Antibody variants against galt-1

The target is the beta-1,4-galactosyltransferase galt-1 of Caenorhabditis elegans.

Target sequence: KMSICVPALFGNGYDAKRIVEFIELNTLQGIEKIYIYTNQKELDGSMKKTLKYYSDNHKITLIDYTLPFREDGVWYHGQLATVTDCLLRNTGITKYTFFNDFDEFFVPVIKSRTLFETISGLFEDPTIGSQRTALKYINAKIKSAPYSLKNIVSEKRIETRFTKCVVRPEMVFEQGIHHTSRVIQDNYKTVSHGGSLLRVYHYKDK

Starting antibody Fv, numbered sequentially along each chain: VH: QVQLVESGGGVVQPGRSLRLSCAASGFTFSSYFMNWVRQAPGKGLEWVAVIWHEGDEEYYADSVEGRFTISRDNSKNTLYLQMNGLRAEDTAVYYCARELYYTALEFDYWGQGTLVTVSS VL: EIVLTQSPDFQSVTPKEKVTITCRASQKISSHLHWYQQKPDQSPKLLIKRASESFSGVPSRFSGSGSGTDFTLTINSLEAEDAAAYYCHQYRNYPYTFGPGTKVDIK

Computed backbone of the complex, before any changes:
């Protein structure tokens, strides 16, 4: 039982093909619900149709996040607000919730294991509320990479400054974009995964 | 008939460098992660480094990070370990081992090893 | 770093008797542990993967069990060819680590 929260404010910077790839690949990995926050005023007609299709098919929950005033002064708080809203939507409902952008994928290293099996093993300790994993950049010019996920060619560097989290939503009090800021009780903990079982791949076009 | 044959070991003084090779045959080399594991005389096994099948990810034991570099050439079916700044505690038999990432990241085949002795 | 310890360091055992070797991890590693056998003057060989799954060609007398922090390798009727060192190995996190080994001799 897994979900994804996409907390970045969504606009015209993404095309429909990338969104289709994100939803389809994550559905194949066993993600049951994807929460997408978007300023609908900034969507073109093709994107609106794509998002409506997936919403009607119960693959995503689309939340209209339209700010009542200028965006330049509230971008940071807008992202934190969507993270908090999404965390609360999953609390008591979802076993594991991922926080990542549309161009990022949590991928098991062992090809014969599902994402759920991998995450369940990492959360064997019942006091762990959050797993933080470093991301690795992928050259997006390798066309079948998102659909394959098994034949990924990446840069050699590990980006430890930027991490992404998977959490038990009921154990998190405050979630950030790159870390869990606070768990609900002192005996619960956040941990970092060392890379042998789970990777976060960030697909960049440029 | 899977074969992994290590070479390049020898006796060197502290601070010097050596490059080990592991020649692979009898399997699709580019489909496996590859590891170096060492064993000091009379001691247990110590993991040294891994390189993933495409050569794009490498990880090292803390004891060798910054001094050793693992690499591979899939066109030559060869794994390498460049060992710089060698120390007496690096004295060991060095094994290469293939790692199967389909099932459980197990080391299902090992070479026979090559001895590196670091002494003044 | 995940530290593995093994007990005992050494056993000398009469043929056909049961051998039990334990491995303990410094933190929970689920079943992310393998067992290797190294006979004298030979390279290591895989015995048990993922704590309890026998590798192809391994005699049925070898079995593994455990999860979390405590793991056991059992040889239920020791044969002469089983005289070897036995190592546990965790693959949950880099850096990978091995236990210090348990030597088993035949009386």
């Amino acid at each position: 039982k897994m979900s994804i929260c996409v907390p970045a404010l969504f606009g015209n910077g993404y095309d429909a093909k990338r969104i289709v790839e994100f939803i389809e690949l994550n559905t194949l990995q066993g993600i049951e619900k994807i929460y997408i926050y978007t300023n609908q005023k900034e969507l073109d007609g093709s994107m609106k149709k794509t998002l409506k299709y997936y919403s009607d098919n119960h693959k995503i929950t689309l939340i209209d996040y339209t700010l009542p005033f200028r965006e330049d002064g509230v971008w940071y708080h807008g992202q934190l607000a969507t993270v908090t809203d999404c965390l609360l939507r999953n609390t008591g409902i979802t076993k594991y919730t991922f926080f990542n952008d549309f161009d990022e994928f949590f991928v098991p290293v062992i090809k014969s294991r599902t994402l759920f099996e991998t995450i369940s093993g990492l959360f064997e300790d019942p006091t762990i509320g959050s797993q933080r994993t470093a991301l690795k950049y992928i050259n997006a010019k390798i066309k079948s990479a998102p659909y394959s996920l098994k034949n990924i060619v990446s840069e050699k560097r590990i980006e430890t400054r930027f991490t992404k989290c998977v959490v038990r939503p009921e154990m998190v009090f405050e979630q950030g974009i790159h870390h869990t800021s606070r768990v609900i009780q002192d005996n619960y903990k956040t941990v970092s995964h060392g890379g042998s079982l789970l990777r976060v791949y960030h697909y960049k076009d440029k | 008939q899977v074969q992994l044959v290590e070479s390049g070991g020898g006796v060197v003084q502290p601070g010097r460098s050596l490059r080990l090779s592991c020649a692979a045959s009898g399997f699709t080399f580019s489909s496996y992660f590859m590891n170096w594991v060492r064993q000091a005389p009379g001691k247990g096994l110590e993991w040294v480094a891994v390189i993933w099948h495409e050569g794009d990810e490498e990880y090292y034991a803390d004891s060798v990070e910054g001094r050793f570099t693992i690499s591979r050439d899939n066109s030559k079916n060869t794994l390498y370990l460049q060992m710089n700044g060698l120390r007496a505690e690096d004295t060991a038999v060095y094994y290469c081992a293939r790692e199967l990432y389909y099932t459980a990241l197990e080391f299902d085949y090992w070479g026979q090893g090559t001895l590196v002795t670091v002494s003044s | 770093e995940i530290v593995l310890t093994q007990s005992p360091d050494f056993q000398s055992v009469t043929p056909k008797e049961k051998v039990t070797i334990t491995c303990r991890a410094s933190q929970k590693i689920s079943s992310h542990l393998h067992w290797y056998q190294q006979k004298p003057d030979q390279s290591p060989k895989l015995l048990i993967k993922r704590a309890s799954e026998s590798f192809s060609g391994v005699p049925s007398r070898f079995s593994g069990s455990g999860s979390g922090t405590d793991f056991t390798l059992t040889i239920n009727s020791l044969e002469a060819e089983d005289a070897a060192a036995y190592y546990c190995h965790q693959y949950r996190n880099y850096p990978y680590t091995f236990g210090p080994g348990t030597k088993v001799d035949i009386k």

None of these antibodies has been made or tested; all structures and binding effects are computed predictions.

Suppose light-chain Lys28→Ala/Tyr91→His is introduced: what happens to binding? It probably weakens greatly. In the starting design, light-chain Lys28 rests against target Asp125, while light-chain Tyr91 touches target Leu197 and hydrogen-bonds through its backbone to target Ser196. The variant has no reliable bound pose, so neither swap can be singled out. The starting design remains the incumbent, the one on which the next step builds.

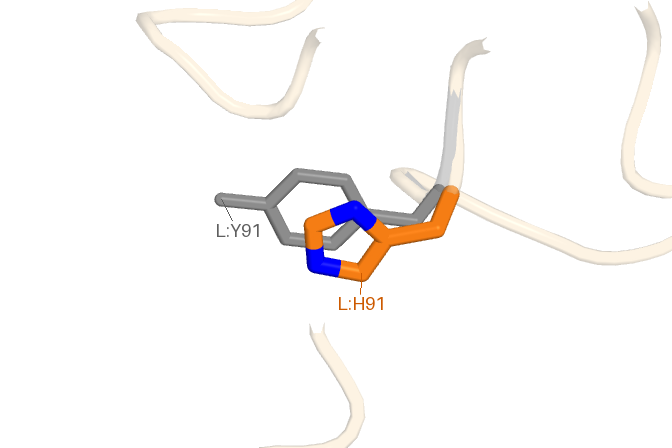
Light-chain Tyr91→His with the old binder laid onto the new pose, in the close-up colours of gray for the old side chain, orange for the new and blue for any target residues. The close-ups each come from a single predicted structure, whose polar contacts are dashed; some don't hold up in repeat predictions, and the text doesn't count them.

Plainly put, does heavy-chain Glu54→Asn/Tyr101→Lys help or harm? It harms predicted binding severely, and the incumbent stays. Heavy-chain Glu54 only grazes the target, but heavy-chain Tyr101 lies against target Lys111, their backbones hydrogen-bonded. A lysine there might be repelled by its positive neighbour, although the paired swaps and the uncertain new pose leave this a guess.

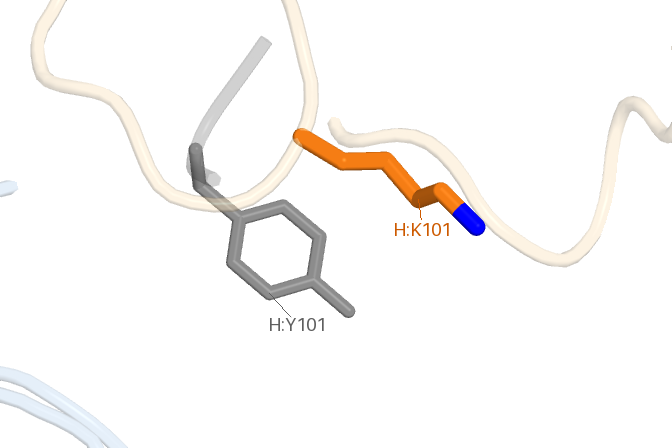
Heavy-chain Tyr101→Lys, with the old binder superimposed on the new pose.

If you try heavy-chain Asp56→Glu/Leu105→Val, what should you anticipate? A steep decline in modelled binding, so neither swap is kept. Heavy-chain Asp56 hydrogen-bonds to target Ser154 and, through its backbone, to target Lys136; heavy-chain Leu105 sits against target Ile110. Both swaps preserve chemical character, suggesting that length matters at one position or both, but the variant cannot be placed reliably enough to tell.

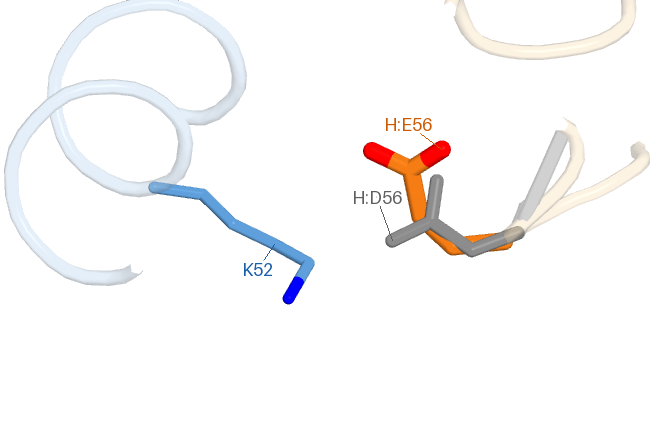
Heavy-chain Asp56→Glu and target Lys52, with the old binder laid onto the new pose.

Could you tell me whether heavy-chain Ala104→Asp with light-chain His32→Tyr/Tyr91→Phe improves affinity? Yes, predicted affinity improves, and this becomes the incumbent. Heavy-chain Ala104 hardly reaches target Ile110, whereas aspartate forms a salt bridge with target Arg113. Light-chain Tyr32 keeps the histidine's contact with target Leu197 and extends to target Gly121. Light-chain Phe91 retains the tyrosine's contacts, which evidently need no hydroxyl. Charge pairing and broader aromatic packing plausibly outweigh a lost hydrogen bond from light-chain Arg92 to target Gly121, though no swap is isolated.

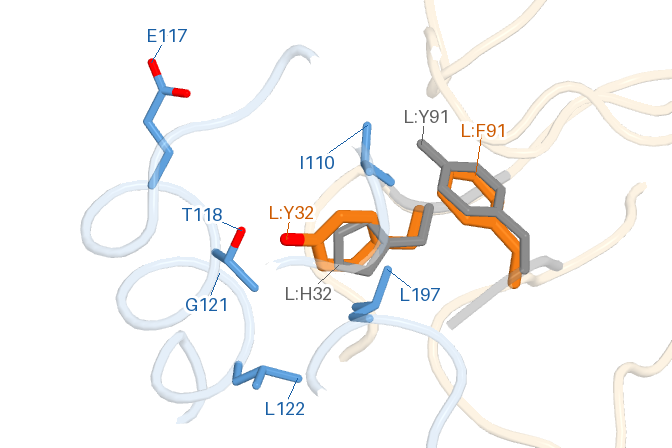
Light-chain His32→Tyr/Tyr91→Phe among target Ile110, Gly121, Leu122 and Leu197.

Suppose the next step is heavy-chain Glu54→His/Tyr102→Asp: how does binding respond? Probably with little change, so the incumbent stands. Heavy-chain position 54 goes from no stable contact to brushing target Lys150 and Ile152. Heavy-chain Asp102 trades the tyrosine's packing against target Lys111 for a salt bridge, keeping its backbone bonds to target Ser112. Meanwhile, heavy-chain Asp56 loses its salt bridge to target Lys136, so gains and losses may cancel.

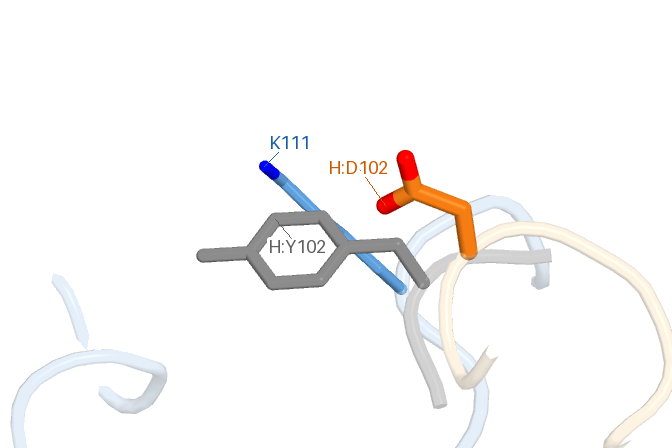
Heavy-chain Tyr102→Asp beside target Lys111.

Does heavy-chain Asp104→Ala with light-chain Ser30→Lys help or harm? It is predicted to do great harm and is dropped. Alanine cannot keep the salt bridge to target Arg113. Light-chain Ser30 lies against target Glu124 and bonds to it through the backbone, so a long lysine may crowd the spot despite its complementary charge. Without a dependable new pose, either explanation remains open.

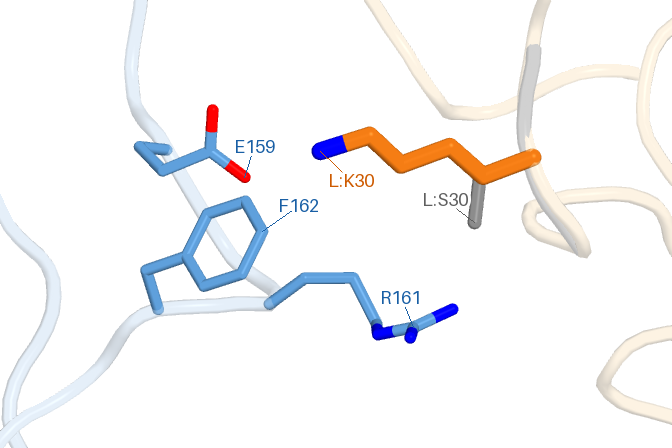
Light-chain Ser30→Lys with target Glu159, Arg161 and Phe162, the old binder overlaid on the new pose.

What would you anticipate from heavy-chain Asp104→Ala with light-chain Tyr32→Gly? A large decline in predicted binding, leaving the incumbent in place. This removes both the acid that pairs with target Arg113 and the ring that covers target Gly121 and Leu197, and no convincing pose emerges. Both steps that remove heavy-chain Asp104 fare badly, which suggests it matters, but each includes a second swap.

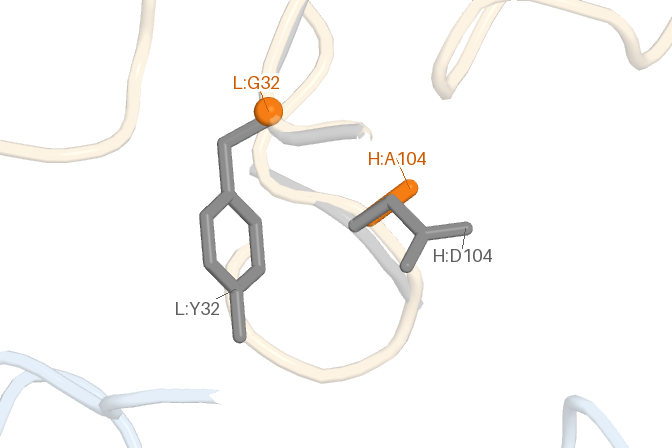
Light-chain Tyr32→Gly and heavy-chain Asp104→Ala, with the old binder laid onto the new pose.

Can you say whether light-chain Arg92→Val improves affinity? No, computed affinity is steady, and arginine stays. Arginine touches target Leu122 and hydrogen-bonds to its backbone; valine leans on target Leu197 instead. Both bond to target Ser196 through their own backbone. The new hydrophobic contact may offset the losses, which include the heavy-chain salt bridges to target Lys136.

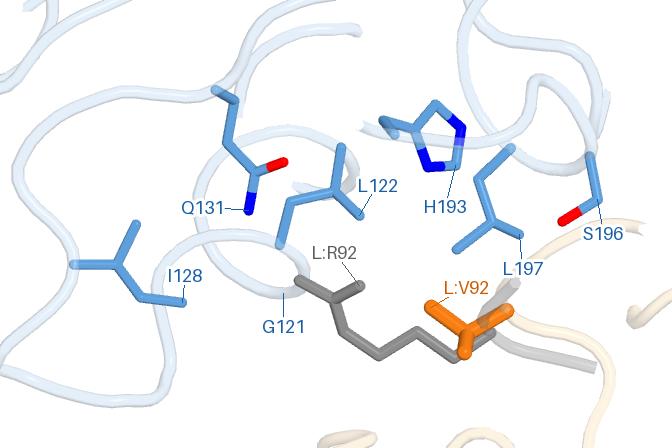
Light-chain Arg92→Val near target Leu122, Ser196 and Leu197.

Suppose heavy-chain Tyr102→Glu and light-chain Arg92→Tyr go in together: what happens to binding? It likely improves, and both swaps join the incumbent. Heavy-chain Glu102 replaces packing against target Lys111 with a salt bridge and preserves the backbone bonds to target Ser112. Light-chain Tyr92 reproduces the arginine's contacts with target Leu122 and Ser196 using an uncharged ring. Aspartate at heavy-chain 102 makes the same bridge in a variant with no net gain, so the bridge alone is an incomplete explanation. Glutamate's reach, tyrosine's fit or both may be responsible.

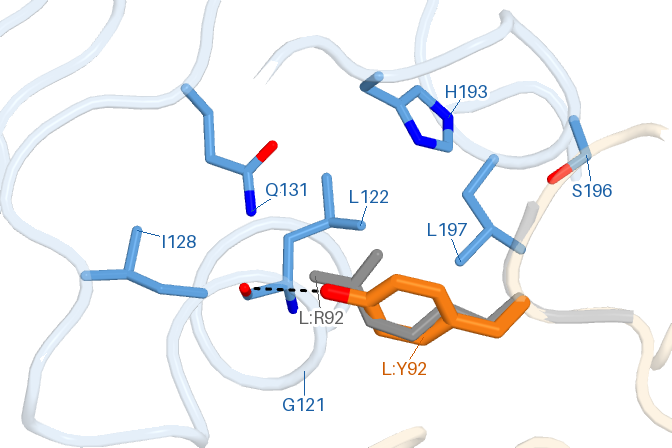
Light-chain Arg92→Tyr near target Leu122, His193, Ser196 and Leu197.

In plain terms, does light-chain Tyr96→Asn help or harm? It harms modelled binding greatly, so tyrosine stays. That tyrosine only skims target Ser196, and the variant has no trustworthy pose, so the contacts do not explain the result. Perhaps the ring supports the neighbouring loops where the heavy and light chains meet.

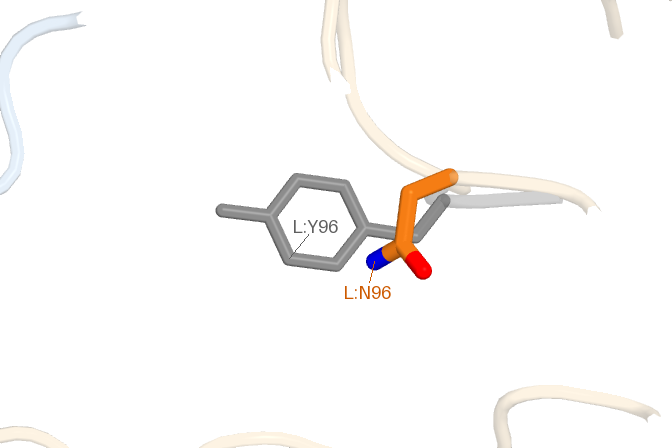
Light-chain Tyr96→Asn, with the old binder superimposed on the new pose.

If you try light-chain Ser30→Val, what should you expect? A decline in predicted binding, and serine is retained. Valine keeps the serine's contact with target Gly121 and backbone bond to target Glu124, and adds packing against that glutamate. Elsewhere, heavy-chain Asp56 and Glu57 lose their salt bridges to target Lys136, although new hydrogen bonds appear nearby. The branched side chain may nudge the antibody into a less favorable position.

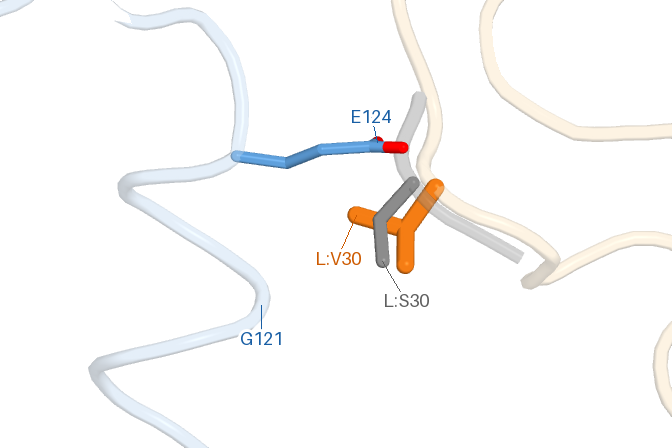
Light-chain Ser30→Val beside target Gly121 and Glu124.

Would you tell me whether light-chain Lys28→Arg improves affinity? Yes, predicted affinity rises, making this the incumbent. Lysine simply rests against target Asp125; arginine also lies against target Glu124 and forms a salt bridge with it. Its longer reach and broad charged group seem to suit this acidic patch. Light-chain Asn93 also gains a hydrogen bond to target His193, while light-chain Ser30 loses its backbone bond to target Glu124.

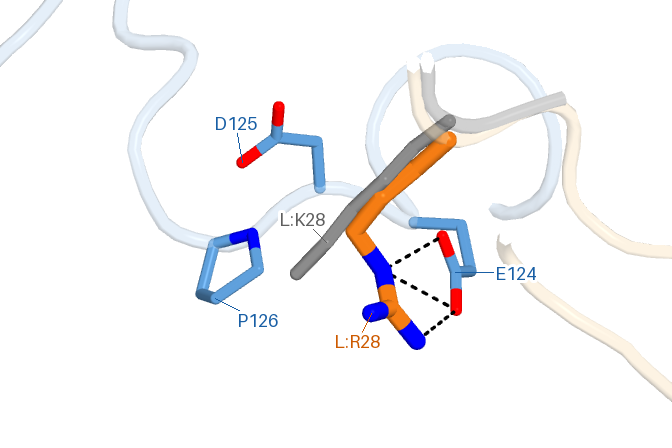
Light-chain Lys28→Arg with target Glu124, Asp125 and Pro126.

Suppose light-chain Tyr92→Ile is introduced: what becomes of binding? Probably little changes, and the incumbent keeps tyrosine. Isoleucine gives up the hydrogen bond to the backbone of target Leu122, but nestles against target Leu122 and Leu197 and keeps its backbone bond to target Ser196. As with valine, hydrophobic contact appears able to replace the side-chain hydrogen bond.

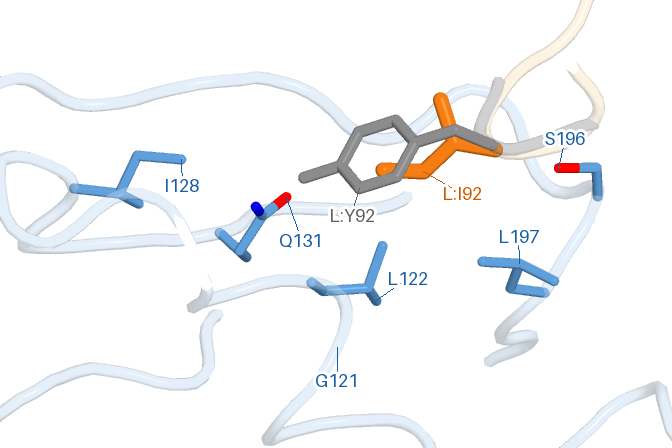
Light-chain Tyr92→Ile among target Leu122, Ser196 and Leu197.

Does heavy-chain Tyr59→Ser help or harm? Neither, really, in the prediction, so the swap is not carried forward. Tyrosine hydrogen-bonds to target Arg199, while the shorter serine makes no lasting contact. That bond may be dispensable, or new contacts between heavy-chain His53 and target Lys150 may compensate.

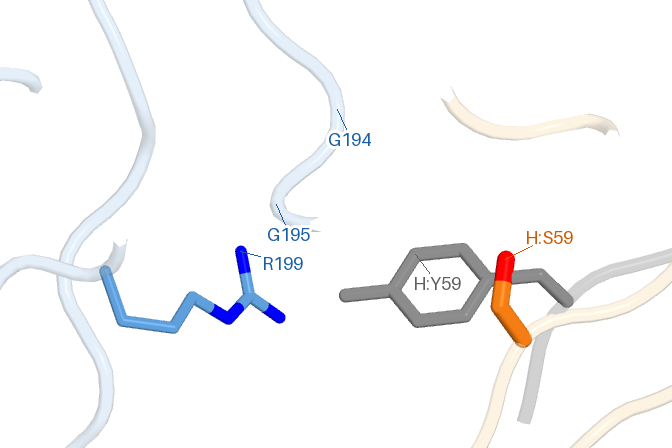
Heavy-chain Tyr59→Ser with target Gly194, Gly195 and Arg199.

The best design of the series carries heavy-chain Tyr102→Glu/Ala104→Asp and light-chain Lys28→Arg/His32→Tyr/Tyr91→Phe/Arg92→Tyr. It is predicted to bind far better than the start, with a confidently modelled interface.

Its sequence: VH: QVQLVESGGGVVQPGRSLRLSCAASGFTFSSYFMNWVRQAPGKGLEWVAVIWHEGDEEYYADSVEGRFTISRDNSKNTLYLQMNGLRAEDTAVYYCARELYETDLEFDYWGQGTLVTVSS VL: EIVLTQSPDFQSVTPKEKVTITCRASQRISSYLHWYQQKPDQSPKLLIKRASESFSGVPSRFSGSGSGTDFTLTINSLEAEDAAAYYCHQFYNYPYTFGPGTKVDIK

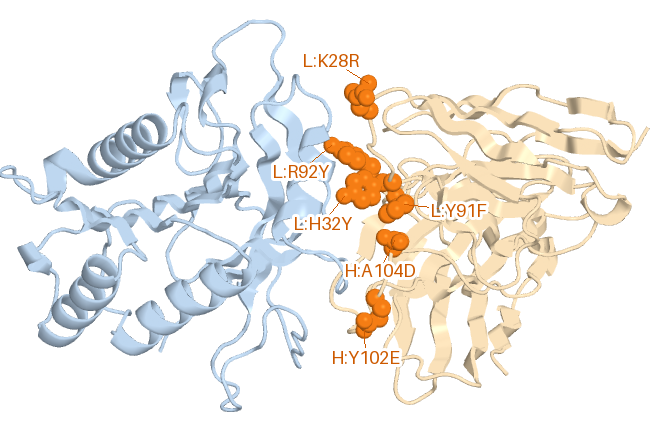
The whole final complex, with the target pale blue, the binder pale orange and side chains that differ from the start as orange spheres.

What, then, does this target want? The predictions favor complementary charges at two patches: acids at heavy-chain 102 and 104 facing target Lys111 and Arg113, and arginine at light-chain 28 facing target Glu124 and Asp125. Only the arginine's benefit is isolated by a single swap. They also favor aromatic rings at light-chain 32 and 91 against target Leu197, in a pose that preserves backbone hydrogen bonds to target Lys111, Ser112 and Ser196. Light-chain 92 accepts several side chains able to pack against the target's leucines, and heavy-chain 59 tolerates serine.

The predictions argue for keeping light-chain Ser30 small and retaining light-chain Tyr96, however slight its contact looks. On the less certain evidence of paired swaps, they also argue against lysine at heavy-chain 101, histidine at light-chain 91, altered lengths at heavy-chain 56 and 105, and stripping back the side chains at heavy-chain 104 or light-chain 28 and 32.